Reshaping a nanobody against a bacterial Fido domain protein

The target is a bacterial protein containing a Fido domain. Its site is mostly helical, mixing charged side chains with aromatic ones, and includes a short loop. The binder is a nanobody, a single antibody domain with three variable loops, CDR1 to CDR3. All structures and binding outcomes here come from computation, with nothing measured.

The target sequence: MIKNITVREIEYIAEKLAQEFFLINEYVADISSRPADVLEHCLSEAFQAIEKKFIYPDLLSRAGIFFYLMIKKSPFECCNKRIAVTTLLAFLFANNKWLMVDPRKLLRFSRWVGDSLPEFKEEVVMATEKFLRKHTVNLEG

The starting nanobody: QVQLQESGGGLVQPGGSLRLSCAASGSTSDIVYQGWYRQPPGKQREWVATIDEDGDTFYADSVKGRFAISRDNAKNTVYLQMNDLKPEDTAVYYCNAQTEGGTSWGQGTQVTVSS

Predicted starting complex, target first:
Amino acid sequence: MIKNITVREIEYIAEKLAQEFFLINEYVADISSRPADVLEHCLSEAFQAIEKKFIYPDLLSRAGIFFYLMIKKSPFECCNKRIAVTTLLAFLFANNKWLMVDPRKLLRFSRWVGDSLPEFKEEVVMATEKFLRKHTVNLEG
Amino acid sequence: QVQLQESGGGLVQPGGSLRLSCAASGSTSDIVYQGWYRQPPGKQREWVATIDEDGDTFYADSVKGRFAISRDNAKNTVYLQMNDLKPEDTAVYYCNAQTEGGTSWGQGTQVTVSS
Repeated sequence: MIKNITVREIEYIAEKLAQEFFLINEYVADISSRPADVLEHCLSEAFQAIEKKFIYPDLLSRAGIFFYLMIKKSPFECCNKRIAVTTLLAFLFANNKWLMVDPRKLLRFSRWVGDSLPEFKEEVVMATEKFLRKHTVNLEG
Repeated sequence: QVQLQESGGGLVQPGGSLRLSCAASGSTSDIVYQGWYRQPPGKQREWVATIDEDGDTFYADSVKGRFAISRDNAKNTVYLQMNDLKPEDTAVYYCNAQTEGGTSWGQGTQVTVSS
């Protein structure tokens, strides 16, 4: 059974990232600030179920659409790529997985997703799922 | 700045093959992702194939198994080998390259698949 990441968990992560920025840069942008409903819509799409079946039933397909939406819909006022990456890792970790990939490669992939045109959503989501399948490993038991 | 020039388009019969080339010039060391896209007559531009910095390749379902993207780093050129061409593959084909500074696009090359 897949443990879906929640709005509260994502907000907590954004808050902790804001605290980390403060320690590094001596100034804090309020990266936890967000317009109403955008984050909730990202999760409602990624975790959508119809007739008690998830649209994205497999962990990596669900994580892929989640990651894409977090980047493209940009639910926070800033730092959405970093929030998307950190929350993706948290989502995978809660399901006994992690992403074993050079952090710089992950960041470059995230930029590619962010720069993609919206009309290419289905193809970019597929590429994101394949990226996750290539680099995701099981946590050691 | 990266500049891209496509070549290799033309008229081909169904079942035939073409190889498209995308030559990159300028600040080519910044290129991370390169891809092929196409715009069929009267339709929106659609994704065809992508090659990443490691040489891994990704394809749209409509071309999988028929098209192959590849890269020659010595020539700063990306190729699209198109086999078993169908009339629905008729389009202007564009390449792009992504750097940290953004995405650059070529001017396009026409591919026409017709009897």

Numbering runs sequentially along each chain, with no antibody scheme. Each candidate edits the nanobody and is compared with the working design, the best one so far.

Would changing Tyr33 to Ala and Gln98 to Tyr hurt the nanobody's grip? No, it is predicted to improve it. In CDR1, Tyr33 lay against the target's Phe109 and Trp112, while alanine just grazes Trp112. In CDR3, Tyr98 keeps glutamine's contact with Trp112, reaches Asp115, and hydrogen bonds to both Asp115 and the Arg111 backbone. The nanobody's Tyr37 also gains a hydrogen bond to the target's Glu123. The edits cannot be credited separately, and both enter the working design.

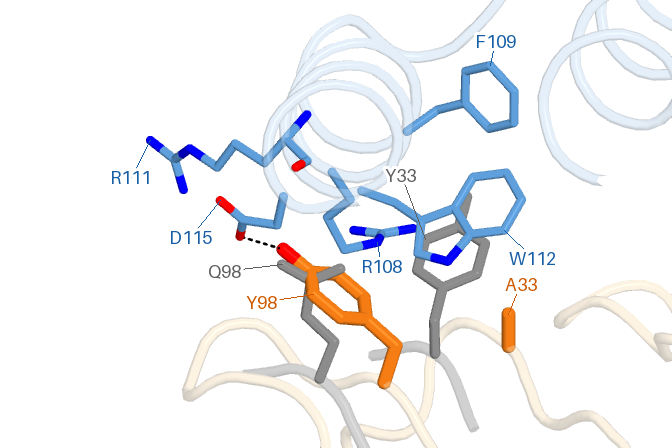
Gln98 to Tyr and Tyr33 to Ala near Phe109, Arg111, Trp112 and Asp115, with old side chains gray, new ones orange and target residues blue. Throughout, dashed lines are the polar contacts of just the one model drawn; the text counts only contacts that most of the models share.

Is a candidate with Tyr98 to Gln and Thr103 to Asp likely to gain or lose affinity? It is likely to lose a great deal, and has no reliable pose. Glutamine removes the ring that lay on the target's Trp112, now without Tyr33 to help. Thr103 in CDR3 had no steady partner, but an acid there might repel the target's Asp115.

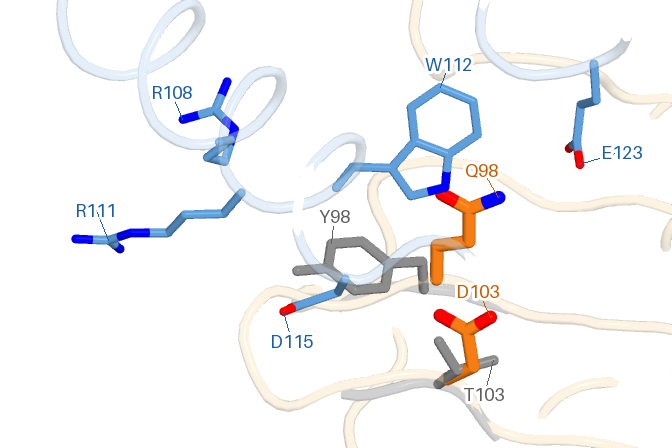
Tyr98 to Gln and Thr103 to Asp, overlaid on the earlier pose near Arg111, Trp112 and Asp115.

With Glu53 to Arg and Thr57 to Ala, both in CDR2, is binding predicted to drop? Yes, steeply, with no trustworthy placement. Glu53 formed a salt bridge with the target's Arg108, so arginine would set like charges together. Thr57 bonded to the target's Lys130 through its backbone, which alanine retains, making the charge reversal the likelier cause.

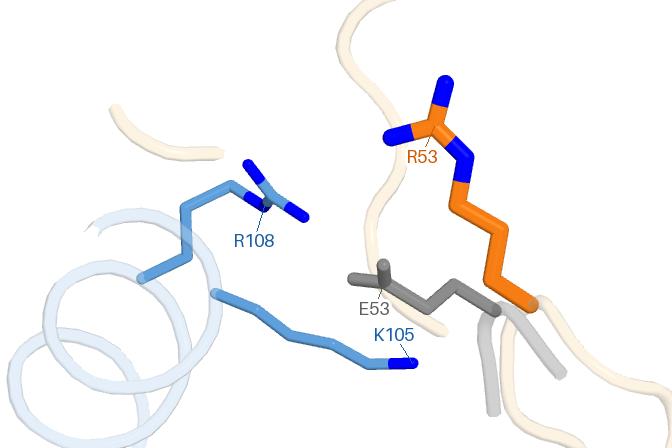
Glu53 to Arg, overlaid on the earlier pose near Lys105 and Arg108.

Does a candidate with Glu53 to Tyr and Asp54 to Ile match, exceed or fall short of the working design? It falls far short in the prediction, and its position is uncertain. These CDR2 acids paired with the target's Arg108, Lys105 and Lys134. Neutral replacements probably leave that positive patch poorly compensated.

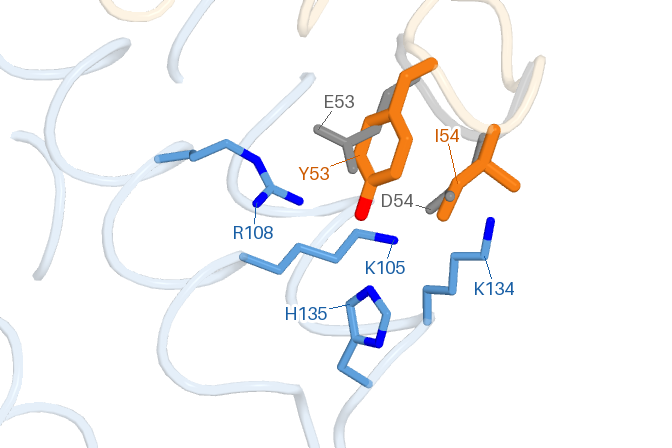
Glu53 to Tyr and Asp54 to Ile, overlaid on the earlier pose near Lys105, Arg108 and Lys134.

Will the target be bound less tightly after Thr50 to Ser and Glu100 to Lys? Yes, much less tightly is the expectation, and no convincing complex emerges. Thr50 in CDR2 touched and hydrogen bonded to the target's Glu123, and serine keeps the hydroxyl but loses a methyl. Glu100 in CDR3 only brushed the target's Arg108 and Arg111, yet both could repel a lysine.

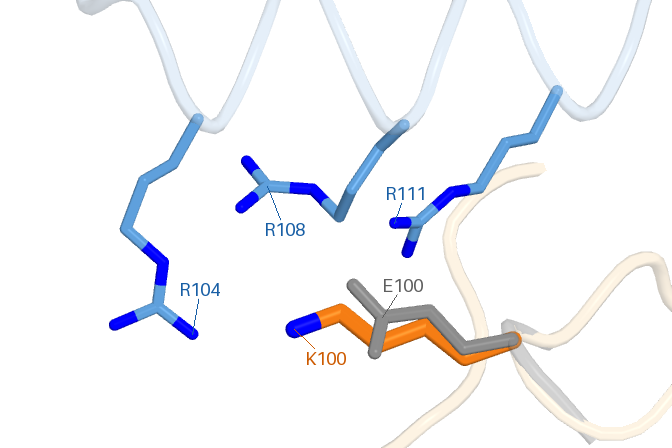
Glu100 to Lys, overlaid on the earlier pose near Arg104, Arg108 and Arg111.

Would Glu53 to Trp with Thr57 to Glu weaken the hold? Yes, the predicted loss is large, and the pose is unresolved. Tryptophan cannot replace the salt bridge to the target's Arg108. Adding an acid at position 57, whose backbone met the target's Lys130, does not rescue the candidate.

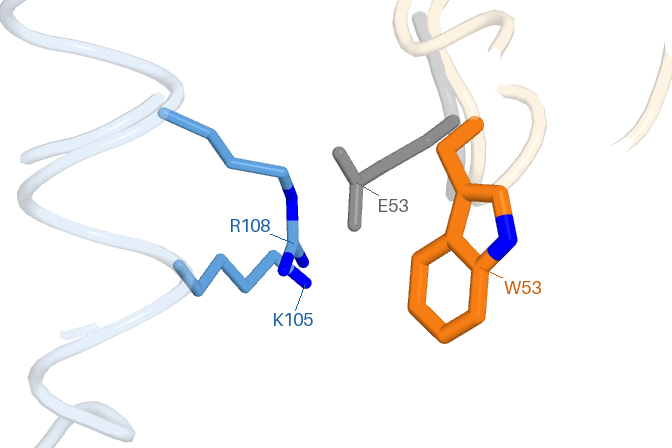
Glu53 to Trp, overlaid on the earlier pose near Lys105 and Arg108.

Should Thr50 to Asn and Asp56 to Glu raise or lower affinity? They are expected to lower it sharply, leaving no dependable pose. Thr50 bonded to the target's Glu123, while Asp56 in CDR2 rested on Lys130 and paired with Lys134. Both edits preserve polarity or charge, so length and shape may matter, though the contacts do not settle why.

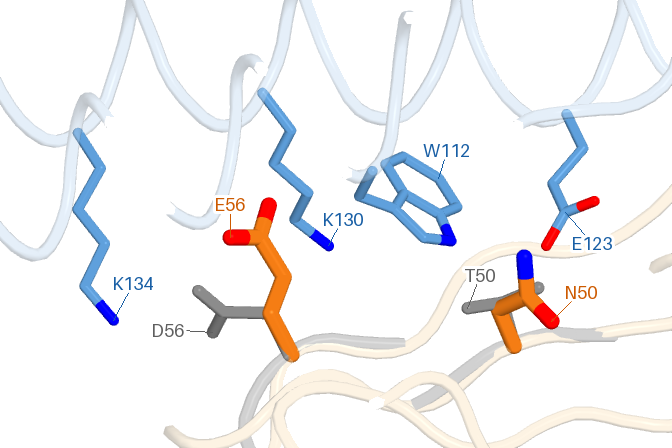
Asp56 to Glu and Thr50 to Asn, overlaid on the earlier pose near Glu123, Lys130 and Lys134.

Suppose Asp56 to Phe and Phe58 to Tyr are introduced: does predicted binding fall? Yes, a long way, and the nanobody cannot be placed with confidence. Phenylalanine forfeits the salt bridge to the target's Lys134. Phe58 in CDR2 covered the target's Met126, Ala127 and Lys130, where an added hydroxyl might fit poorly.

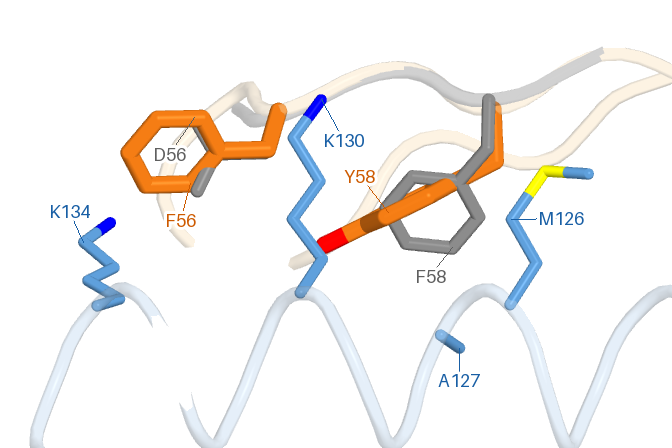
Phe58 to Tyr and Asp56 to Phe, overlaid on the earlier pose near Met126, Ala127, Lys130 and Lys134.

How does a candidate with Asp54 to Ile and Tyr98 to Phe compare with the working design? It is computed to bind far worse, with its orientation in doubt. Isoleucine cannot bridge the target's Lys105 and Lys134. Phenylalanine keeps a ring for the target's Trp112 but lacks the hydroxyl for hydrogen bonding. This pair alone cannot separate the two losses.

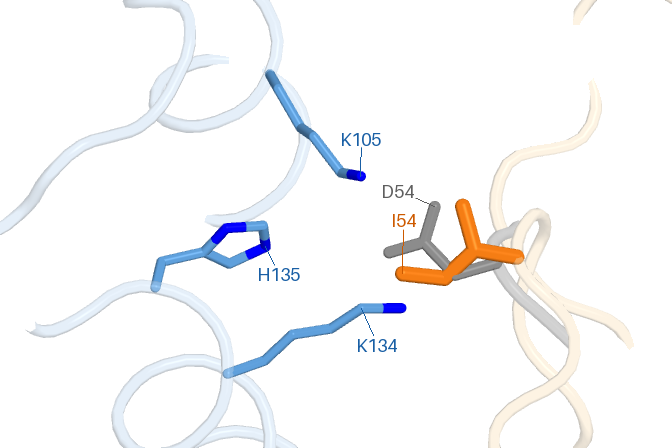
Asp54 to Ile, overlaid on the earlier pose near Lys105, Lys134 and His135.

Is the target held more loosely after Asp56 to Met and Glu100 to Ile? Yes, far more loosely by prediction, and no clear arrangement appears. One acid paired with the target's Lys134, and the other lay near Arg108 and Arg111. Hydrophobic side chains probably suit these charged surroundings poorly.

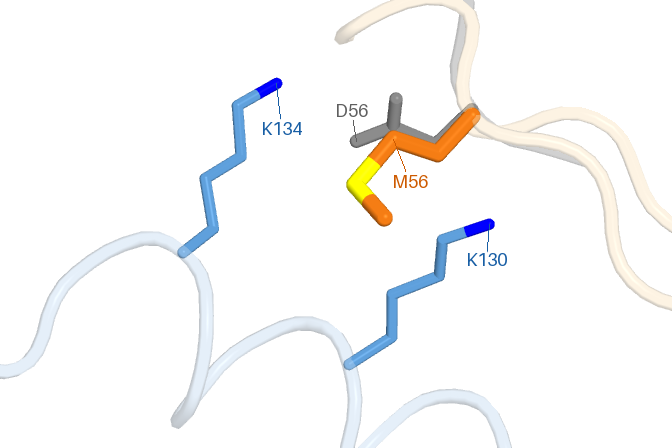
Asp56 to Met, overlaid on the earlier pose near Lys130 and Lys134.

Would Phe58 to Ile and Thr103 to His hurt the grip? No, they are predicted to strengthen it. Ile58 keeps the target's Met126 and Ala127 and trades Lys130 for Glu123, so a branched aliphatic side chain seems to suit this helix face. His103 hydrogen bonds to the backbone of the target's Asp115, where threonine had no lasting contact. Either could be responsible, and both join the working design.

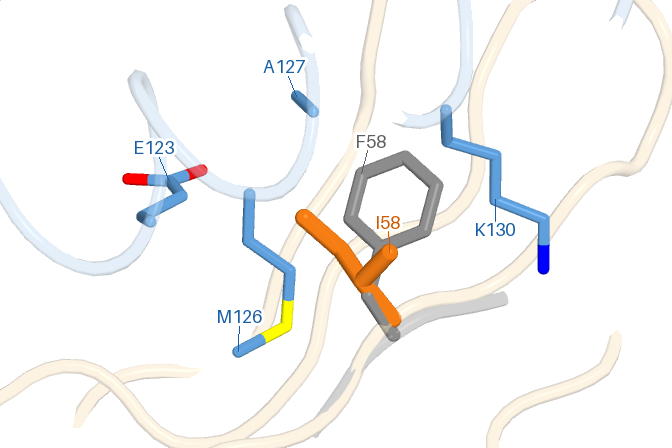
Phe58 to Ile beside Glu123, Met126, Ala127 and Lys130.

Is affinity likely to rise or fall with Thr50 to Ile and Asp54 to Asn? It is likely to fall heavily. Ile50 loses the hydrogen bond to the target's Glu123 and only skims Trp112, and the nanobody's Tyr37 lets go of Glu123 too. Asn54 still hydrogen bonds to the target's Lys105, but both salt bridges are gone, suggesting that an amide is a poor substitute for the charge.

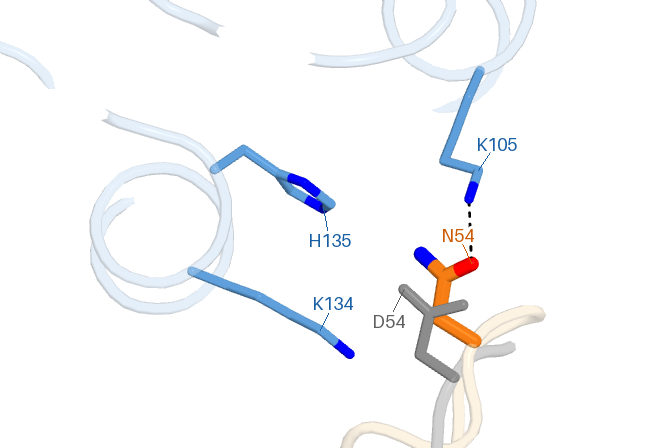
Asp54 to Asn beside Lys105, Lys134 and His135.

If Glu53 to Ala and Tyr98 to Arg are made, is binding predicted to drop? Yes, severely. Ala53 no longer engages the target's Lys105 or Arg108. Arg98 reaches Trp112 but loses tyrosine's contacts with Arg111 and Asp115. The pose shifts, and a new salt bridge from the nanobody's Arg45 to the target's Glu119 does not make up the difference.

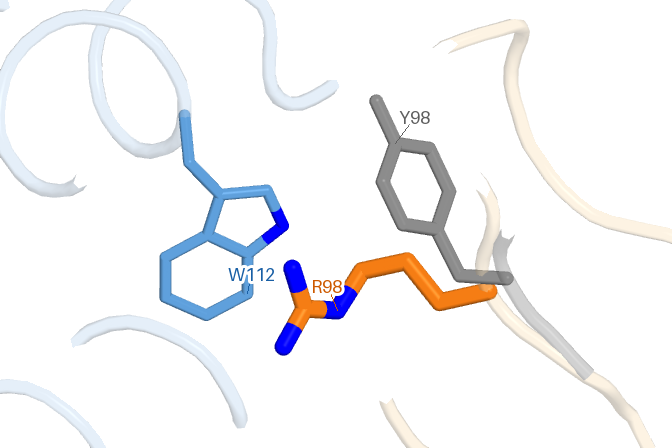
Tyr98 to Arg beside Trp112, with the old binder laid onto the new pose.

Do Glu100 to Asp and His103 to Tyr retain, exceed or fall short of the current binding? They roughly retain it in the prediction. Asp100 replaces a backbone hydrogen bond to the target's Arg111 with a salt bridge. Tyr103 gives up the bond to the Asp115 backbone, but bonds to Trp112 and lies against it, Asp115 and Ser116. The trades appear to balance, and the working design stays unchanged.

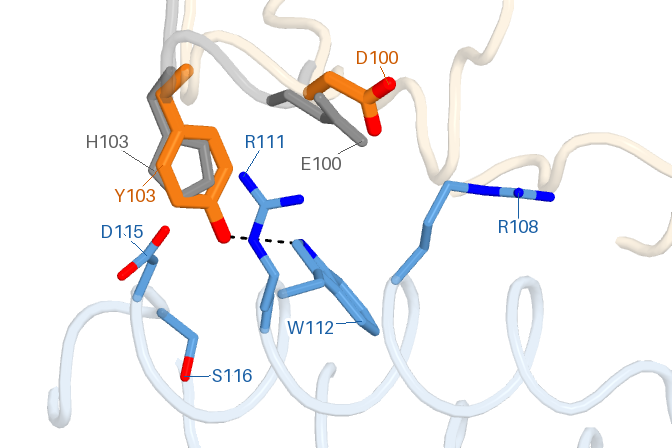
His103 to Tyr and Glu100 to Asp near Arg111, Trp112, Asp115 and Ser116.

Will binding be looser after Tyr59 to Phe and Tyr98 to Phe? No, it is expected to be about equally tight. Position 59 in CDR2 grazes the target's Met126 either way. Phe98 loses both hydrogen bonds yet still covers the target's Arg111, Trp112 and Asp115, so the ring seems to matter more than the hydroxyl. That also points to Asp54 to Ile as the main problem in the earlier pairing. Neither edit is kept.

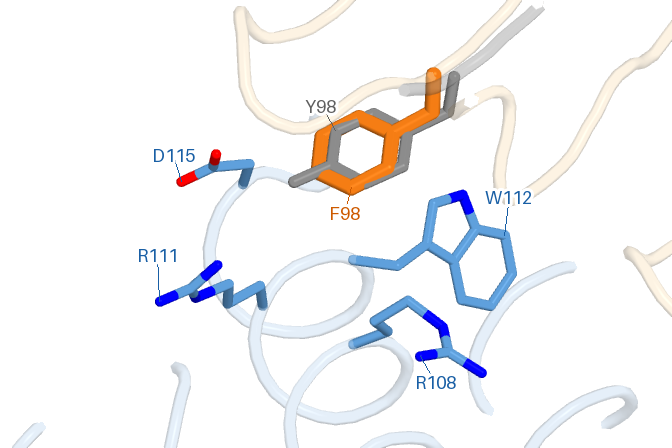
Tyr98 to Phe beside Arg111, Trp112 and Asp115.

Would Ala33 to Leu with Asp54 to Phe cost the nanobody its grip? Yes, the computed loss is large, and no credible pose remains. Phenylalanine removes the salt bridges to the target's Lys105 and Lys134. Leucine might crowd the target's Trp112, where alanine sat, though its own effect is unknown.

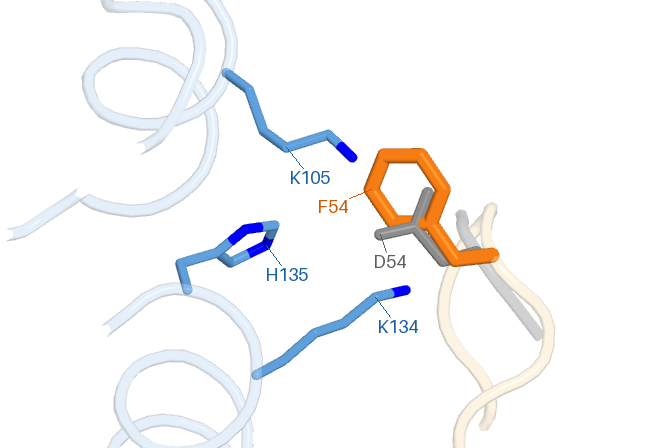
Asp54 to Phe, overlaid on the earlier pose near Lys105, Lys134 and His135.

Are Ala33 to Ser and Tyr98 to Lys likely to add or remove affinity? They are likely to remove much of it. Ser33 makes only glancing contact with the target's Trp112. Lys98 still meets Trp112 but turns toward Phe120 and pairs with Glu123, abandoning Arg111 and Asp115, while the nanobody's His103 loses its hydrogen bond. A flexible chain apparently cannot stand in for the ring.

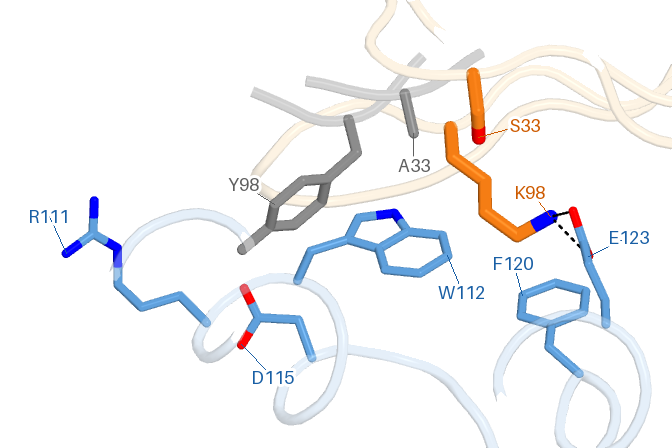
Tyr98 to Lys and Ala33 to Ser near Arg111, Trp112, Asp115, Phe120 and Glu123.

The best design carries Tyr33 to Ala, Phe58 to Ile, Gln98 to Tyr and Thr103 to His. It is predicted to bind far better than the starting nanobody, with a confidently modelled interface.

Its sequence: QVQLQESGGGLVQPGGSLRLSCAASGSTSDIVAQGWYRQPPGKQREWVATIDEDGDTIYADSVKGRFAISRDNAKNTVYLQMNDLKPEDTAVYYCNAYTEGGHSWGQGTQVTVSS

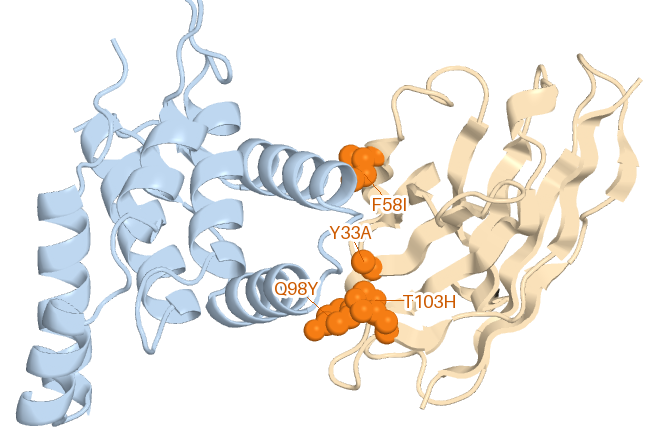
The final complex, with the target pale blue, the binder pale orange and the changed side chains as orange spheres.

The predictions favor acids at nanobody positions 53, 54 and 56, facing the target's Lys105, Arg108 and Lys134. They favor an aromatic ring at 98 over Arg111, Trp112 and Asp115, with a small alanine at 33. The target's Glu123 takes hydrogen bonds from Thr50 and Tyr37, while Ile58 and the framework's Trp47 cover Met126. The nanobody's Tyr37, Arg45 and Trp105 meet the target's Phe120. There is some latitude in CDR3, where Asp100 with Tyr103 does about as well as Glu100 with His103.

The predictions argue against removing or reversing the CDR2 negative charges, replacing Thr50, or putting a flexible polar or basic side chain at 98. Since every edit came in a pair, these preferences are inferences from recurring patterns.